User: The starting design is a 66-residue minibinder against a DUF4348 domain-containing protein from Prolixibacter.

Target: MGLLWLGLPGCHTKKEAVNASKTGQEETVTTKSKNKTVEDFDQFYNRFHADSTFQMSRLRFPIEGASVDVDGTEKWTKQNWLIMKTKIYDIDTTQYKVTYHKTPTEFTQHVWLPDTGFSSQIRFELVGKKWYLVYCLDENL

Starting design: MTRLERIREKQRQLMEEYLAENPEAAEKAGSGSDGDPNFRELQLFDPKFVAEMKPLLKEAHEVLQQ

Predicted starting complex, target first:
Amino acid sequence: MGLLWLGLPGCHTKKEAVNASKTGQEETVTTKSKNKTVEDFDQFYNRFHADSTFQMSRLRFPIEGASVDVDGTEKWTKQNWLIMKTKIYDIDTTQYKVTYHKTPTEFTQHVWLPDTGFSSQIRFELVGKKWYLVYCLDENL
Amino acid sequence: MTRLERIREKQRQLMEEYLAENPEAAEKAGSGSDGDPNFRELQLFDPKFVAEMKPLLKEAHEVLQQ
């Protein structure tokens, strides 16, 4: 064991070298404006995909966009809504193309299968202090 | 039956057979309150399903463009 027993307390703690790097900053999770009154998007997004009752409560009808397939186009309703369970971060990018964009008040995501008519575009928006799904265009042509 | 209609029928048949043969995928995908299968989730989380469906999706896409 050890070459590092030169008085070091823990057995293997050279991890300090990796931490000294970018101490840059911080930032992302630091804004004060959303720490006590505005719902955190990442926590909302995780819960949205994990809890279908919560998901339904955060659909802001009338949702823009539509469900489009070879049999026609339908506007979204509570009755035809299909529960989302797969987060954009978990999609297999060896087959799919995935883009997303996050701002303090908006999150958009776009998934499509190249050379096919399959795609899904979704937008979440902060409305007041809570996040809602406001747009969903699913195409399966 | 037109070519596009034949492709669509193959897609429906593939999905019905896949869901019957893969009950865990069917349960995970779920369905809407009107009973329709959850296509979007099945395609997104199940790479075996998408690998089987993709040729039909490409063929339909080609027919629709020309």

How does it sit on the target?

Expert: Binder helix 3 lies at the centre. Its Leu44 rests among target Thr86, Ile91, Tyr96 and Phe118, its Glu41 hydrogen-bonds to the target loop at Lys85 and Thr86, and its Arg40 pairs with target Asp138. Helix 4 runs along target Leu113, Asp115, Thr116 and Leu141. A binder loop meets target Gln79, Leu82 and Ile83, while Arg8 in helix 1 forms a salt bridge with target Asp71.

All structures and binding changes here are computed predictions, not measurements.

User: After E41Q+H61D, does binding go down?

Expert: Yes, predicted binding drops sharply. Binder Gln41 keeps the glutamate's hydrogen bonds but lacks its charge. In helix 4, Asp61 still touches target Thr116 but loses the histidine's contact with target Asp115. Repulsion between the aspartates is plausible, though neither replacement is tested alone. The starting design remains the current lead.

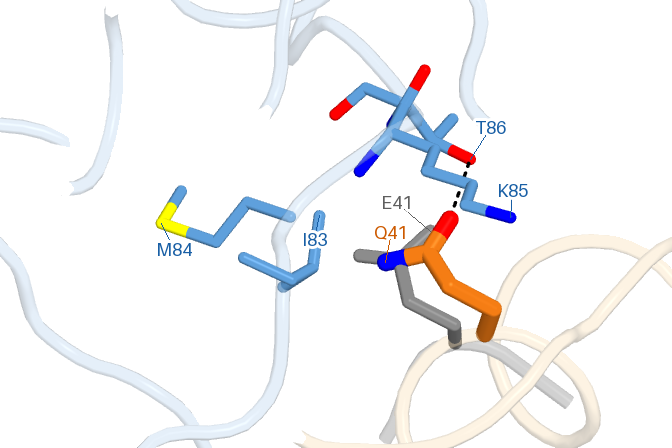
E41Q beside target Ile83, Met84, Lys85 and Thr86, with the old side chain gray, the new one orange and target residues blue. Here and below, any dashes link polar atoms that lie close in one sampled model; the text goes by what most predictions agree on, which may be fewer bonds.

User: Does the K28R+A60K variant lose affinity?

Expert: No, it gains predicted affinity and becomes the current lead. In helix 2, Arg28 keeps the backbone hydrogen bond to target Lys85 and adds a bond to Thr86. Binder Ala60 has no lasting contact, whereas the longer Lys60 bonds to the backbone of target Asn140 and lies against Leu141. Either replacement could supply the gain.

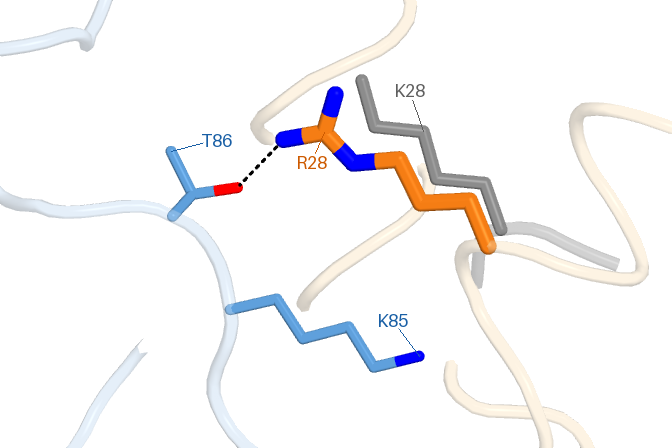
K28R beside target Lys85 and Thr86.

User: Is binding gained or reduced with L44I?

Expert: Greatly reduced, in the prediction. Binder Leu44 touches target Thr86, Ile91, Tyr96, Val111 and Phe118 in the current lead, and isoleucine loses Tyr96 and Val111. It is similarly hydrophobic but branches closer to the backbone, which suggests that this pocket is sensitive to shape.

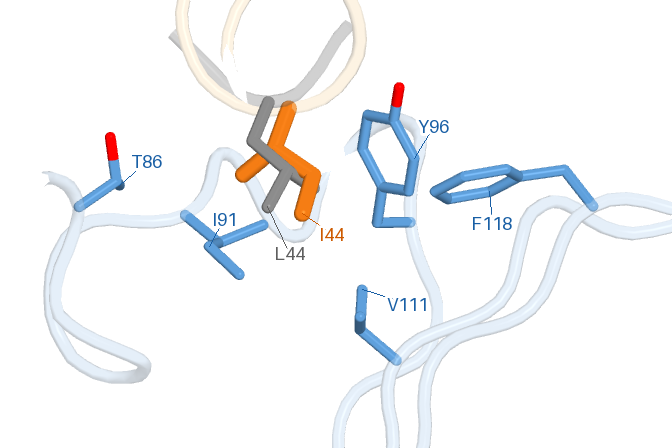
L44I among target Thr86, Ile91, Tyr96, Val111 and Phe118.

User: Does E41D+L44G still hold onto the target as well as the current lead?

Expert: No, it is predicted to hold far less well. Binder Asp41, a carbon shorter than glutamate, loses the bonds to target Lys85 and Thr86. Binder Gly44 vacates the hydrophobic pocket and only grazes target Thr86. Both losses could matter, and glycine may also loosen helix 3.

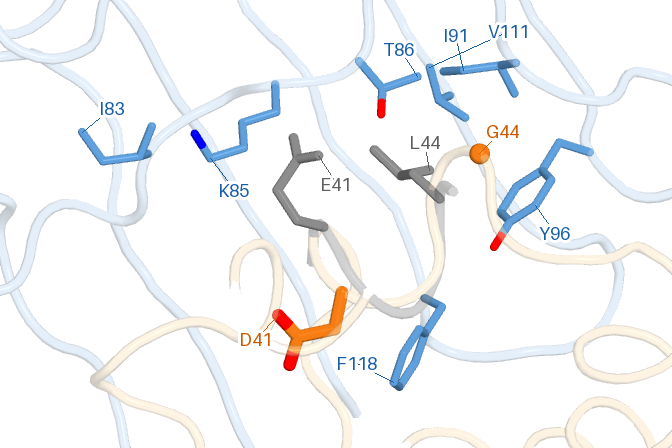
E41D+L44G with target residues including Lys85, Thr86, Tyr96 and Phe118.

User: Is R8Y+K60I harmful or helpful to the complex?

Expert: Very harmful, as modelled. Binder Tyr8 still lies against target Val70 but, being neutral, cannot keep the salt bridge to Asp71. Binder Ile60 loses the lysine's hydrogen bond to target Asn140 and scarcely reaches Leu141. Each replacement removes a positive charge and a polar link, so their costs cannot be separated.

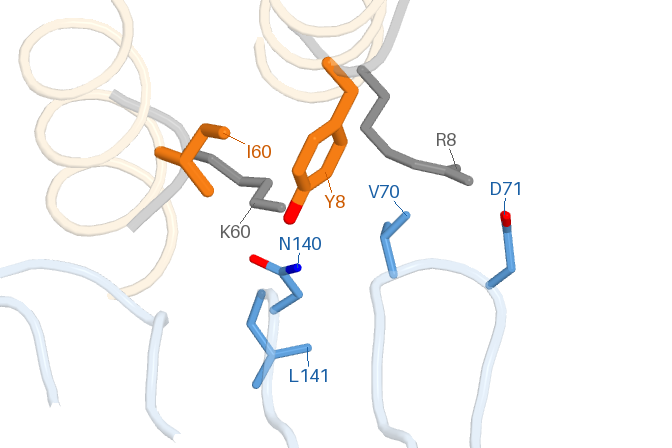
R8Y+K60I with target Val70, Asp71, Asn140 and Leu141.

User: True or false: S33L strengthens binding.

Expert: True, computed binding improves, and S33L joins the current lead. In the binder loop, Ser33 hydrogen-bonds to the backbone of target Gln79. Leu33 pairs with that residue backbone to backbone and also rests against it, while neighbouring Asp34 picks up target Gln79 and Asn80. The larger nonpolar side chain may help the loops settle together.

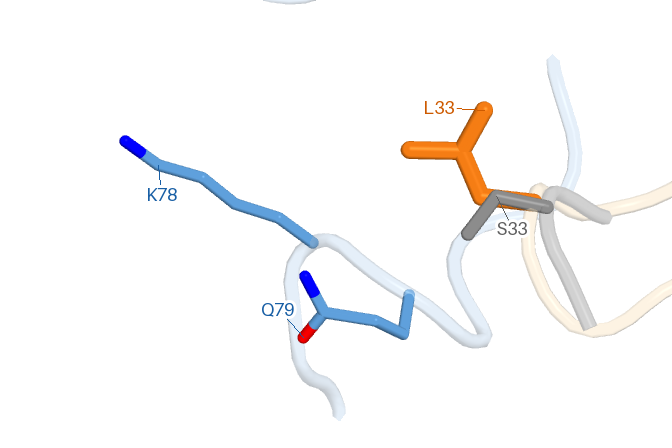
S33L beside target Lys78 and Gln79.

User: Does binding go down after R40Y?

Expert: No, predicted binding stays about level, and the replacement is not kept. Binder Arg40 bonds to the backbone of target Leu82 and pairs with Asp138. Tyrosine instead lies against target Phe118, Asp138, Glu139 and Asn140, bonding to the Asn140 backbone. This may offset the loss of the arginine's links and of the binder loop's bonds to target Gln79.

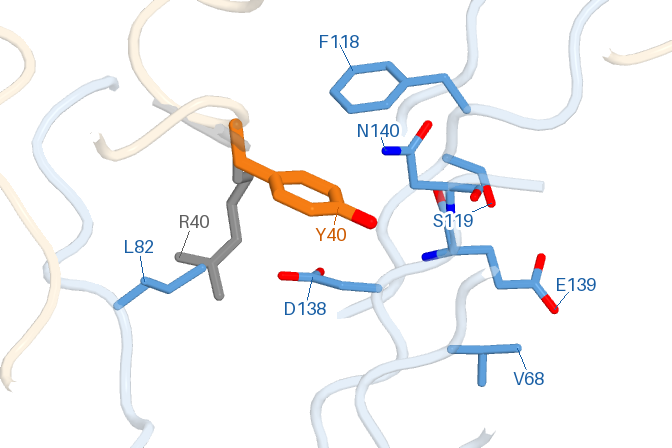
R40Y with target residues including Leu82, Phe118, Asp138 and Asn140.

User: Does the K60V+L64W variant lose affinity?

Expert: Yes, much predicted affinity is lost. Binder Val60 gives up the lysine's contacts with target Asn140 and Leu141 and merely brushes Val70. Near the end of helix 4, Trp64 touches target Val70 and Leu141, as leucine does. The missing hydrogen bonds are a likely cost, although the bulky ring could contribute.

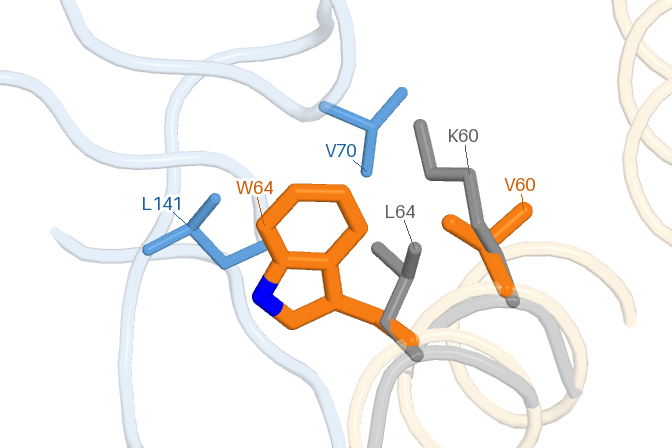
K60V+L64W near target Val70 and Leu141, with the old binder laid onto the new pose.

User: Is binding gained or reduced with Q43I+L44T?

Expert: Reduced, by prediction, and the binder shifts. Its Ile43 touches target Thr86 and Tyr96, giving up the backbone bond to Tyr96 and the contact with Phe118. Its small, polar Thr44 only skims target Thr86. Losing leucine from the pocket may drive the shift, but the pair leaves that open.

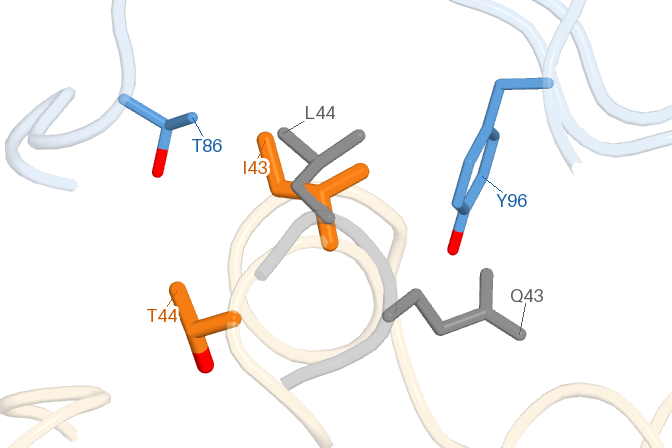
Q43I+L44T near target Thr86 and Tyr96, with the old binder laid onto the new pose.

User: Does R8K+N38M hold on as well as the current lead?

Expert: No, it is expected to hold less well. Binder Lys8 preserves the contact with target Val70 and the salt bridge to Asp71. In the binder loop, Asn38 touches target Leu82 and bonds to the Ile83 backbone, while Met38 finds no lasting partner. The contacts point toward position 38, though this pair alone cannot settle it.

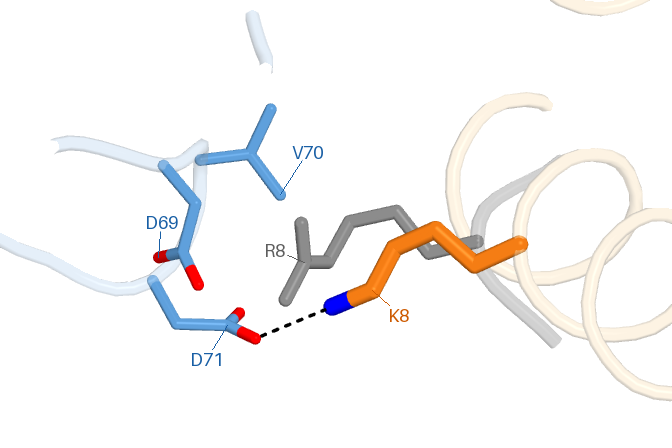
R8K beside target Asp69, Val70 and Asp71.

User: Is N38M alone harmful or helpful?

Expert: Harmful to predicted binding, so it can cause a loss without R8K. Binder Met38 again leaves target Leu82 and Ile83, and the binder loop also loses contacts with target Gln79. Asparagine's short amide probably secures this loop through a hydrogen bond that methionine cannot replace.

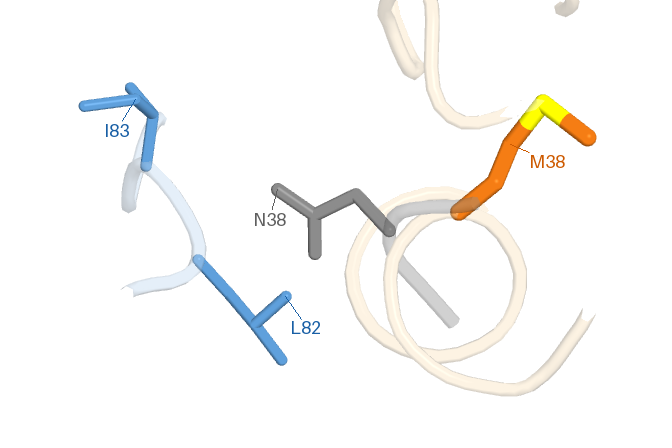
N38M beside target Leu82 and Ile83.

User: True or false: E41W strengthens binding.

Expert: False; modelled binding gets much weaker. Binder Trp41 lies against target Leu82, Ile83 and Met84, abandoning the glutamate's hydrogen bonds to Lys85 and Thr86. This target loop appears to need a well-placed hydrogen-bond acceptor more than a large nonpolar surface.

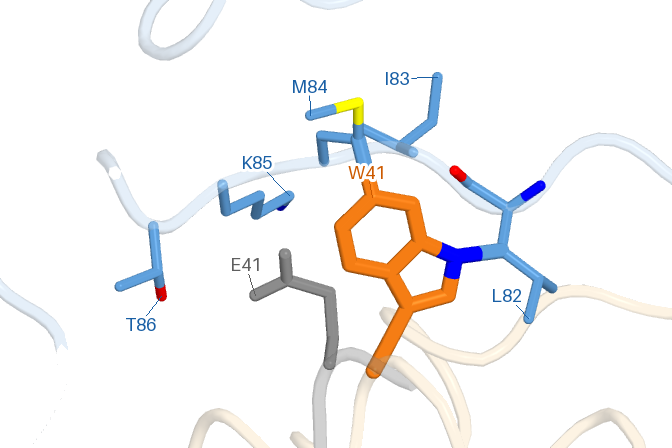
E41W beside the target stretch from Leu82 to Thr86.

User: After L64V, does binding go down?

Expert: Yes, it goes down in the prediction. Binder Leu64 spans target Val70 and Leu141, while the shorter valine reaches only Leu141. Leucine's reach probably helps cover this hydrophobic patch, and valine is also generally less favorable in a helix.

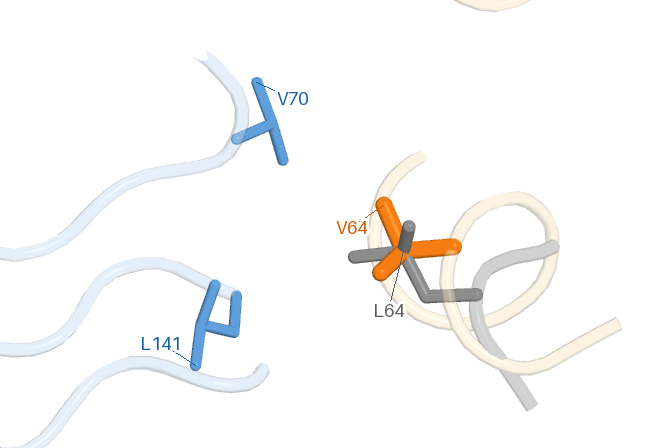
L64V beside target Val70 and Leu141.

User: Does the L57F variant lose affinity?

Expert: Yes, computed affinity falls steeply. Both side chains at this helix 4 position touch target Thr116, so the local contacts do not explain the drop. Binder Leu44 does lose target Tyr96, hinting that the larger ring disturbs the fit nearby.

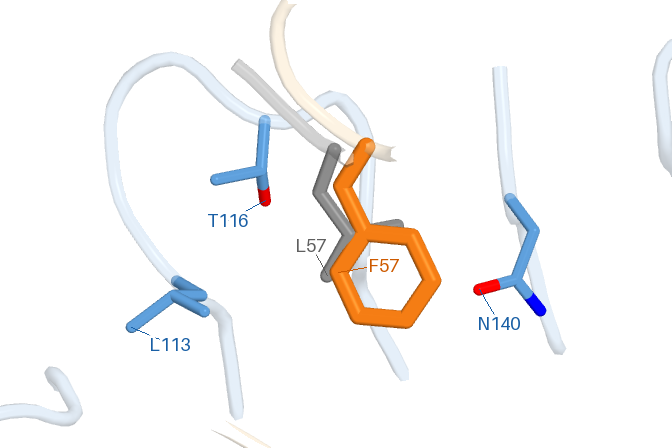
L57F with target Leu113, Thr116 and Asn140.

User: Is binding gained or reduced with L44D+V50L?

Expert: Predicted binding is reduced. Binder Asp44 touches target Thr86 and hydrogen-bonds to Tyr96, but loses Ile91, Val111 and Phe118. A charge is probably costly in that hydrophobic pocket. In helix 4, Leu50 keeps the valine's contact with target Tyr96 and adds Gln95 and Leu113, though any compensation is uncertain.

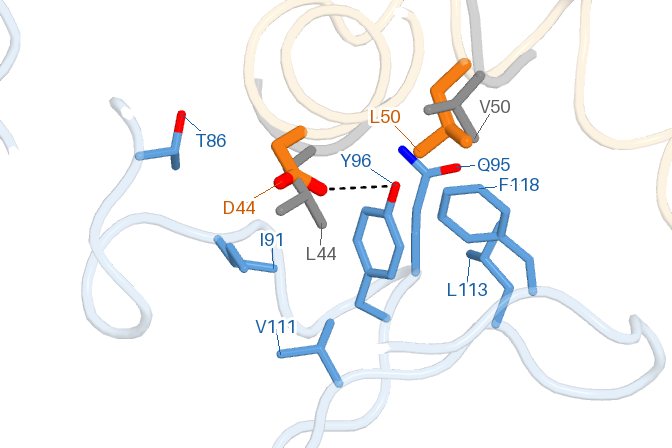
L44D+V50L with target residues including Thr86, Gln95, Tyr96 and Leu113.

User: Does L33S+K60A still hold on as well?

Expert: No, its modelled hold is weaker. Both positions return to their starting residues. Binder Ser33 still touches target Gln79, but binder Asp34 stops resting against target Gln79 and Asn80. Binder Ala60 cannot reach target Asn140 or Leu141. This agrees with the earlier gain from S33L, without isolating the lysine's share.

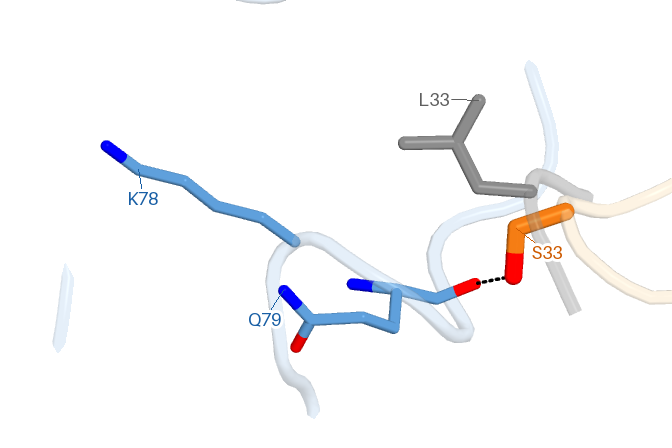
L33S beside target Lys78 and Gln79.

User: Is Q43L harmful or helpful to the complex?

Expert: Helpful, as predicted, and it joins the current lead. Like glutamine, binder Leu43 bonds through its backbone to target Tyr96 and touches Phe118. Elsewhere, binder Val50 gains target Leu113, while binder Lys60 loses its bond to the target's Asn140 backbone. The contacts give no clear explanation, but a nonpolar side chain may suit the phenylalanine ring better than an amide.

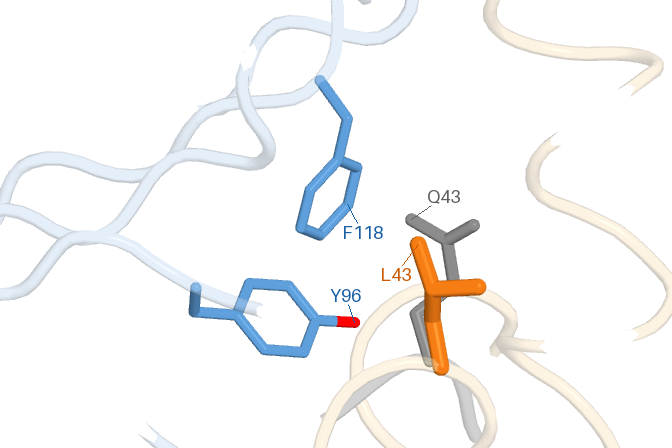
Q43L beside target Tyr96 and Phe118.

User: True or false: G32V strengthens binding.

Expert: False; predicted binding is essentially unchanged, so glycine stays. In the binder loop, Gly32 only brushes target Gln79, Trp81 and Leu82, whereas valine rests against Asn80 and Leu82. The added contact brings no evident benefit.

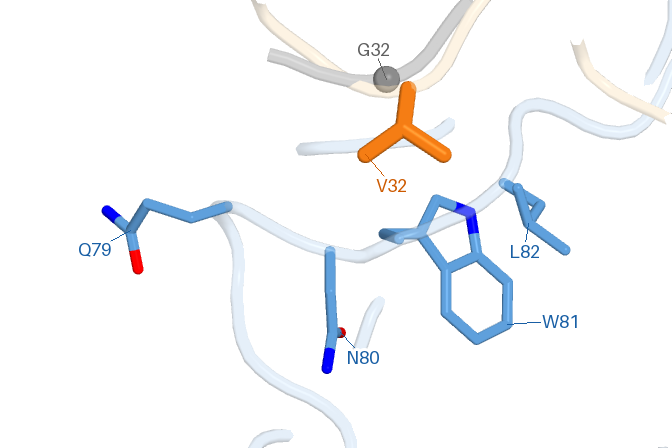
G32V beside target Gln79, Asn80, Trp81 and Leu82.

User: Which design is best overall?

Expert: The one carrying K28R+S33L+Q43L+A60K. It is predicted to bind far better than the start, with a confidently modelled interface.

Final design: MTRLERIREKQRQLMEEYLAENPEAAERAGSGLDGDPNFRELLLFDPKFVAEMKPLLKEKHEVLQQ

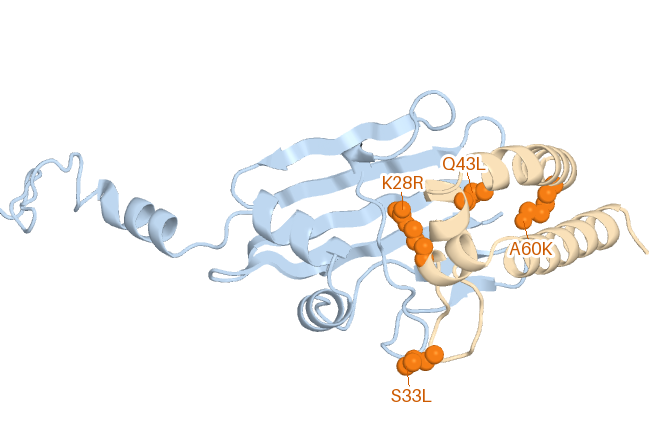
The final complex, with the target pale blue, the binder pale orange and side chains that differ from the start as orange spheres.

User: What does this target want from a binder?

Expert: The predictions favor an interface built around helix 3. Binder position 44 prefers leucine in the pocket formed by target Thr86, Ile91, Tyr96, Val111 and Phe118. Binder position 43 benefits from leucine against target Phe118, and position 41 favors glutamate bonding to target Lys85 and Thr86. Binder position 40 accepts arginine or tyrosine.

In the binder loop, they favor Asn38 for the target's Ile83 backbone and Leu33 beside target Gln79. Helix 4 does best with Leu57 against target Thr116 and Leu64 near target Leu141. Binder Arg28, Lys60, His61 and a positive residue at 8 also look useful, though that evidence comes from paired replacements.

The predictions argue against shrinking, rebranching or charging binder Leu44, enlarging Leu57 to phenylalanine, shortening Leu64, or trading the hydrogen bonds of Asn38 and Glu41 for hydrophobic bulk.